Substitutions in a minibinder against an Arabidopsis OTU domain

A tyrosine on the target's last strand, just ahead of two lysines, is the landmark of this site, offering both an aromatic ring and a stretch of backbone. It belongs to the OTU domain of putative OVARIAN TUMOR DOMAIN-containing deubiquitinating enzyme 8 from Arabidopsis thaliana.

The target sequence is: MMKSDGNCQFRALADQLYQNSDCHELVRQEIVKQNMSLSTNSQWGDEVTLRVAADVYQVKIILITSIKLIPFMEFLPKSQKEPDKVIHMSYLAGIHFNSIYKK

The starting minibinder, 91 residues long, is: SPNQLRVLLSKLSPKERKRMIRKLERLIKIYEKLAENNLYDENGGFSDDYLTLEYLEVILEFYKEMKDDKSYYEVVIDNKKVGKRIERLLQ

This is the structural model for those sequences.
Amino acid sequence: MMKSDGNCQFRALADQLYQNSDCHELVRQEIVKQNMSLSTNSQWGDEVTLRVAADVYQVKIILITSIKLIPFMEFLPKSQKEPDKVIHMSYLAGIHFNSIYKK
Amino acid sequence: SPNQLRVLLSKLSPKERKRMIRKLERLIKIYEKLAENNLYDENGGFSDDYLTLEYLEVILEFYKEMKDDKSYYEVVIDNKKVGKRIERLLQ
Repeated sequence: MMKSDGNCQFRALADQLYQNSDCHELVRQEIVKQNMSLSTNSQWGDEVTLRVAADVYQVKIILITSIKLIPFMEFLPKSQKEPDKVIHMSYLAGIHFNSIYKK
Repeated sequence: SPNQLRVLLSKLSPKERKRMIRKLERLIKIYEKLAENNLYDENGGFSDDYLTLEYLEVILEFYKEMKDDKSYYEVVIDNKKVGKRIERLLQ
């Protein structure tokens, strides 16, 4: 069974934000400081995590999923400023998150 | 990560994109049937067929929604064997 219990989401974020998926613990700590609900173990219910990350890092997050009903999602910062950059992630339902690299 | 493969998603003309979408839809139907009979591997993780299905779904949605034809994109596939299979399927 693949491990997808939250580390993969933070590893993908760390890879996109810091180009280093090993920074996932730092990313987790920064997001947890902003949102007490990050202890949930729901794989899809972690969209709150992505919304908080968009705010914390001032980025637009494009998420492409294998879920047929929710195949494409965008997370924007609540700030009135334009986001500093756009990052891209994939989500395989019930499995894990990963990076999509734009070249 | 040593078990990852970055799979290039080619920039496609509108005509090529439509052909790729049809190809992906056909492949997904094939892998839906294969995964139905082979959901788990011997270790209790998801089988290569099921993982292939899930990544094909993401790639199909990429081509349907990401209309940026000026950039290259690489999707990370966290299984080298599945990634190589997908590279071959997309050729």

All structures and outcomes here are computed predictions, not laboratory measurements. Each variant is compared with the parent, the best design so far, and its substitutions are kept only if it becomes the new parent. Residues are the binder's unless marked as the target's.

With isoleucine in place of Glu57 and arginine in place of Glu61, both on helix 2, predicted affinity is higher. The starting design has no reliable placement on the target, but now Ile57 rests against target Ser66, while Arg61 meets target Pro71 and hydrogen bonds to the target backbone at Thr65, Ile67 and Lys68. Arginine can donate hydrogen bonds that glutamate cannot, though either substitution could be responsible. This becomes the parent.

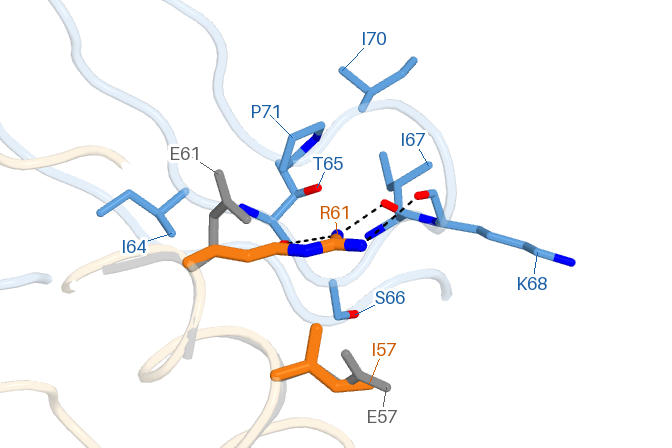
Arg61 and Ile57 near target Thr65, Ser66 and Pro71, with old side chains gray, new ones orange and target residues blue. Only one of the repeated predictions is pictured each time, with dashes for its possible hydrogen bonds; the text follows the consensus of the predictions, so the two can differ.

Leucine in place of Ile57, with phenylalanine in place of loop residue Met66, is predicted to weaken binding. Both keep their target partners, Ser66 for the first and Ile62 and Ile64 for the second. However, Phe62 leaves target Ile64 and Asp68 loses its salt bridge to target Lys102, perhaps because the new shapes disturb their neighbors.

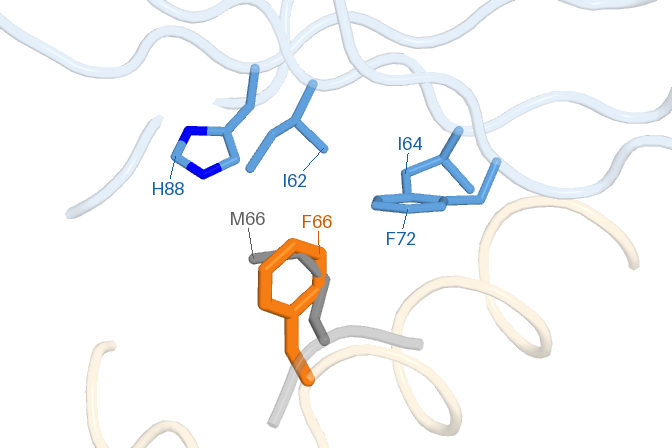
Phenylalanine in place of Met66, near target Ile62 and Ile64.

Serine in place of loop residue Gln4 and methionine in place of Val58 on helix 2 leave predicted affinity about the same. Position 4 only grazes the target either way. The longer Met58 trades target Ser66 for target Ile64, Ser90 and Leu92, with no evident net benefit.

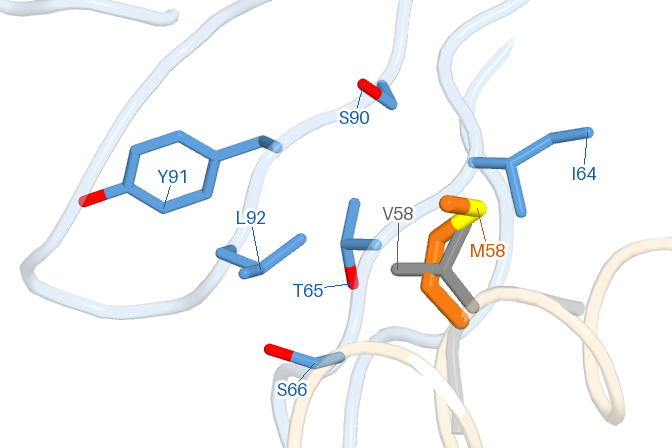
Methionine in place of Val58, near target Ile64, Ser90 and Leu92.

Tryptophan in place of Arg6 on strand 1, with valine in place of Met66, is disfavored by the calculation. Trp6 still lies against target Tyr101 and removes a positive charge near target Lys103. The shorter Val66 hardly reaches target Ile62 and Ile64, so looser hydrophobic packing may contribute.

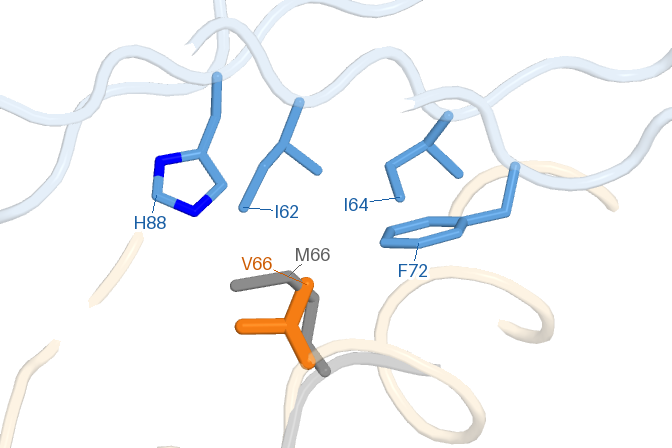
Valine in place of Met66, near target Ile62, Ile64 and His88.

A variant with glutamate in place of loop residue Gly45 and asparagine in place of Arg61 is predicted to bind better. Glu45 brushes target Met1, where glycine had no steady partner. Asn61 keeps the hydrogen bond to the target's Thr65 backbone and the contact with target Pro71, which Glu65 now shares. A compact amide apparently suffices here, although the credit cannot be divided. Both substitutions enter the parent.

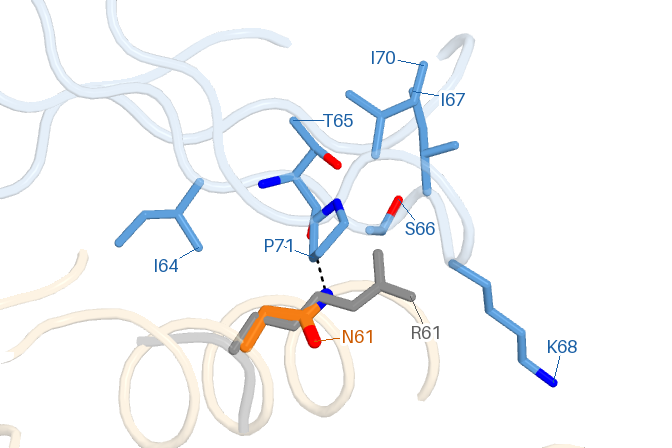
Asparagine in place of Arg61, near target Thr65 and Pro71.

Methionine in place of Glu54 on helix 2 and isoleucine in place of Glu74 on strand 2 have little predicted effect. Met54 replaces a hydrogen bond to target Ser66 with packing and stays on target Leu92. Ile74 gives up the salt bridge to target Lys103 but keeps its backbone pairing with target Tyr101. New packing may offset the lost polar contacts.

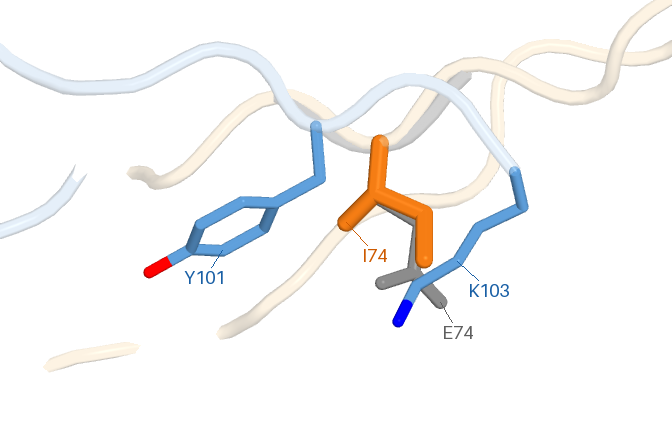
Isoleucine in place of Glu74, near target Tyr101 and Lys103.

With tyrosine in place of Glu45 and leucine in place of Asp78, both in loops, predicted affinity is much lower. Tyr45 gains contacts with target Met1 and Lys3. Leu78 still touches target His96, but cannot make aspartate's hydrogen bonds to that residue and target Asn98. Leaving those polar groups unpartnered is a plausible cause.

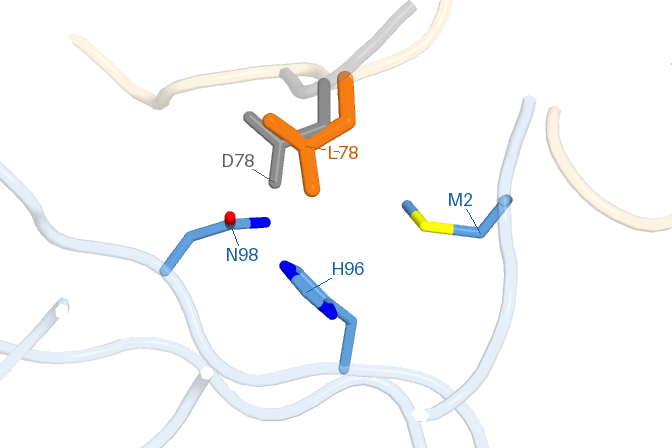
Leucine in place of Asp78, near target Met2, His96 and Asn98.

Tryptophan in place of Arg6, now with tyrosine in place of loop residue Phe46, is predicted to bind about as well as the parent. The rings keep the existing contacts with target Tyr101 and Ile95, respectively. Removing the like charge near target Lys103 brings no apparent gain.

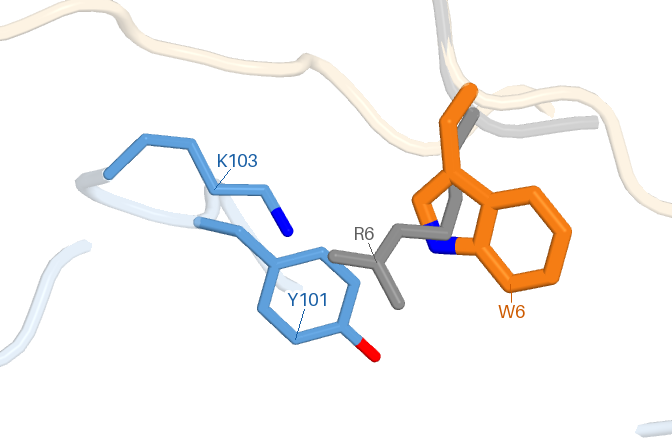
Tryptophan in place of Arg6, near target Tyr101 and Lys103.

For valine in place of both loop residue Tyr40 and Glu74, the predicted effect is neutral. Position 40 lets go of target Met1, and position 74 again loses its salt bridge while staying paired with target Tyr101. Its backbone seems to matter more than its charge.

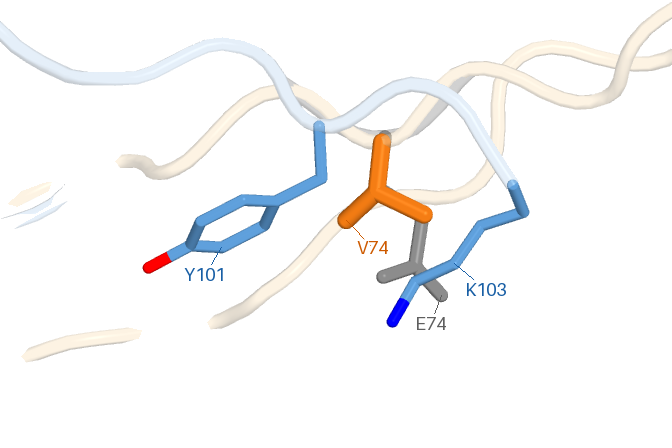
Valine in place of Glu74, near target Tyr101 and Lys103.

Tryptophan in place of loop residue Gly44, with histidine in place of Val58, is strongly disfavored by the calculation. In the parent, Gly44 skims target Met1 and Val58 sits against target Thr65 and Ser66. The variant cannot be placed reliably, so no contacts explain the result. A polar ring at 58 or bulk at 44 could be disruptive.

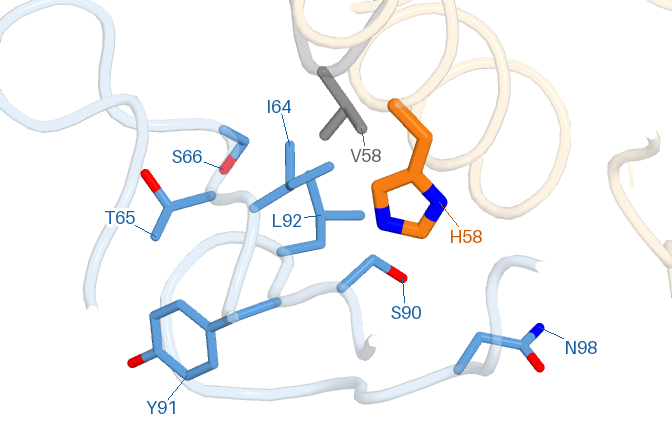
Histidine in place of Val58, near target Thr65, Ser66 and Leu92.

Tryptophan in place of Arg6 and leucine in place of Val58 are predicted to weaken binding. Trp6 stays on target Tyr101, and Leu58 adds target Ile64 and Ser90, but Tyr50 loses target Ile95 and Phe62 loses target Ile64. Since this parent tolerates Trp6 alongside Tyr46, leucine is the likelier cause, perhaps fitting less easily than flexible methionine.

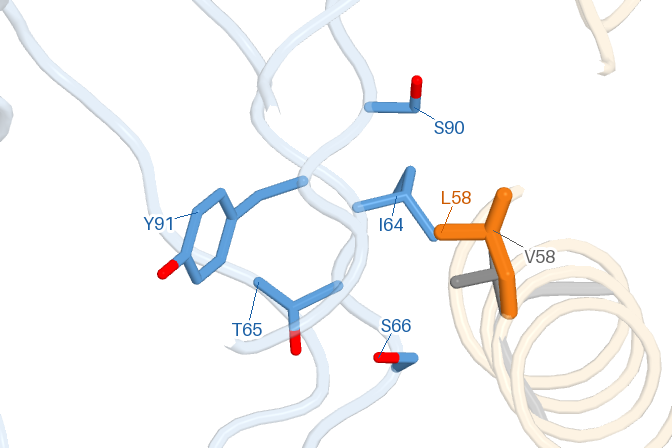
Leucine in place of Val58, near target Ile64 and Ser90, with the old binder laid onto the new pose.

The predicted effect of tyrosine in place of Arg6 and tryptophan in place of loop residue Asp68 is negative. Tyr6 keeps target Tyr101, but Trp68 finds no lasting partner to replace the salt bridge with target Lys102. Glu74 also loses its bridge to target Lys103, so poorer charge pairing overall may contribute.

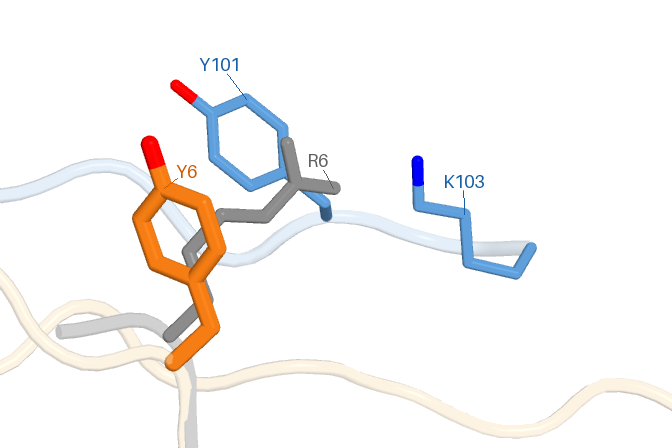
Tyrosine in place of Arg6, near target Tyr101 and Lys103.

With serine in place of Glu54 and glutamate in place of loop residue Ser71, the design is predicted to bind worse. Position 71 remains against target Lys102. Ser54 keeps target Leu92 but loses target Ser66 and Ile95. Given the tolerance for methionine, position 54 may need length more than charge.

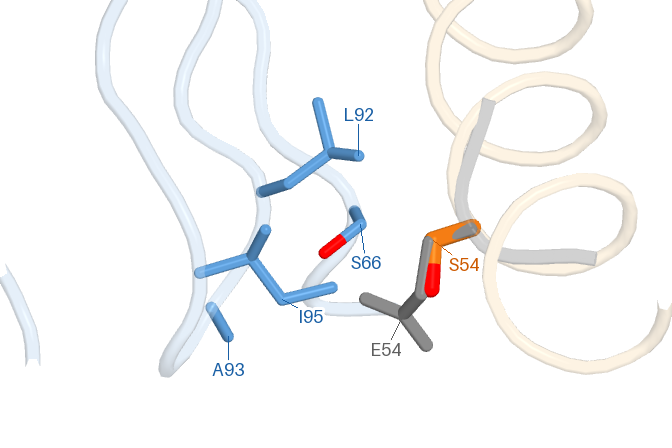
Serine in place of Glu54, near target Ser66, Leu92 and Ile95.

Lysine in place of Ile57 and valine in place of Glu65, both on helix 2, are predicted to strengthen binding. Their target partners are unchanged: Ser66 for position 57, and Pro71 and Phe72 for position 65. Val58 also gains target Ile64 and Leu92. Valine may suit the proline and phenylalanine rings better than a carboxylate does, though its effect is not isolated. This variant becomes the parent.

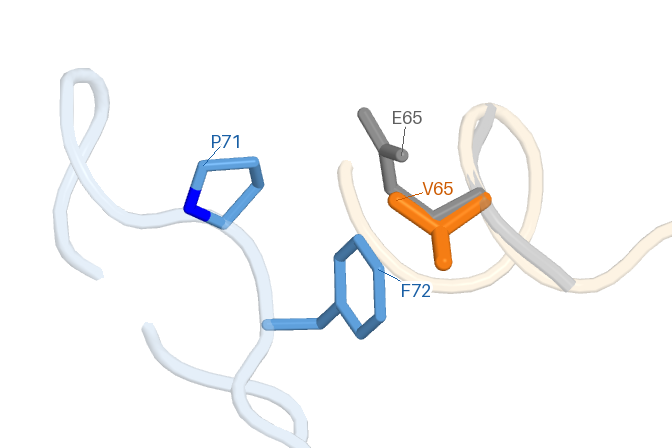
Valine in place of Glu65, near target Pro71 and Phe72.

Asparagine in place of Met66 and aspartate in place of loop residue Tyr72 leave predicted affinity essentially unchanged. Asn66 gives up target Ile64 for a faint touch on target His88. Asp72 loses tyrosine's packing against target Lys103 but keeps the backbone hydrogen bond to it, which needs no ring.

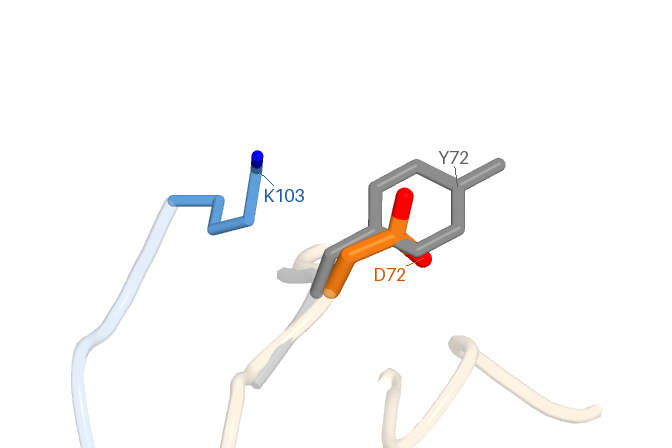
Aspartate in place of Tyr72, near target Lys103.

Proline in place of Phe46, together with aspartate in place of Tyr72, is favored by the calculation. Pro46 keeps target Ile95, and Asp72 retains both packing and backbone pairing with target Lys103. Tyr73 gains target Tyr101 and Val75 gains target Ile100, suggesting closer strands. Proline may stiffen its loop, but neither substitution is tested alone. Both are kept.

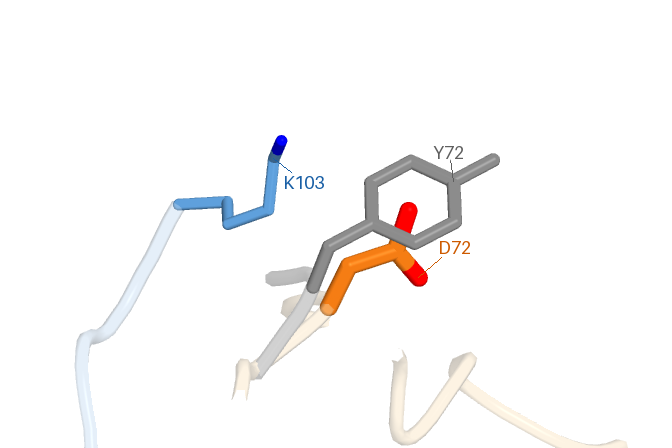
Aspartate in place of Tyr72, beside target Lys103.

This variant is the best overall, and is predicted to bind far better than the start. It carries Glu45, Pro46, Lys57, Asn61, Val65 and Asp72.

Its sequence is: SPNQLRVLLSKLSPKERKRMIRKLERLIKIYEKLAENNLYDENGEPSDDYLTLEYLKVILNFYKVMKDDKSDYEVVIDNKKVGKRIERLLQ

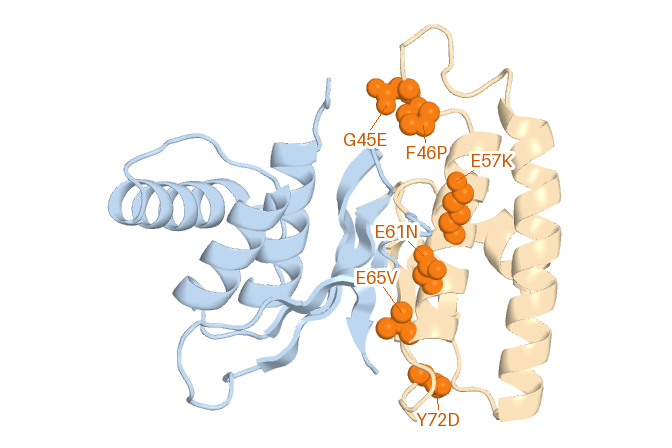
The final complex, with the target pale blue, the binder pale orange and side chains that differ from the start as orange spheres.

The predictions favor a binder that grips this target with a helix and a strand. On the helix, they favor a long side chain at 54 near target Ser66 and Leu92, compact valines at 58 and 65 around target Ile64, and a hydrogen bond donor at 61 facing the target backbone. Pro46, Tyr50 and Leu51 cover target Ile95, and Glu45 pairs with target Lys3.

Along the strand, positions 72, 74 and 76 pair through their backbones with target Lys103, Tyr101 and Ser99, with room for side chain variation at 72 and 74. Asp78 supplies a polar partner beside target His96 and Asn98.

Because substitutions come in pairs, the cautions are tentative. The predictions disfavor variants with leucine or histidine at 58, serine at 54, phenylalanine or valine at 66, tryptophan at 44 or 68, or tyrosine at 45 with leucine at 78.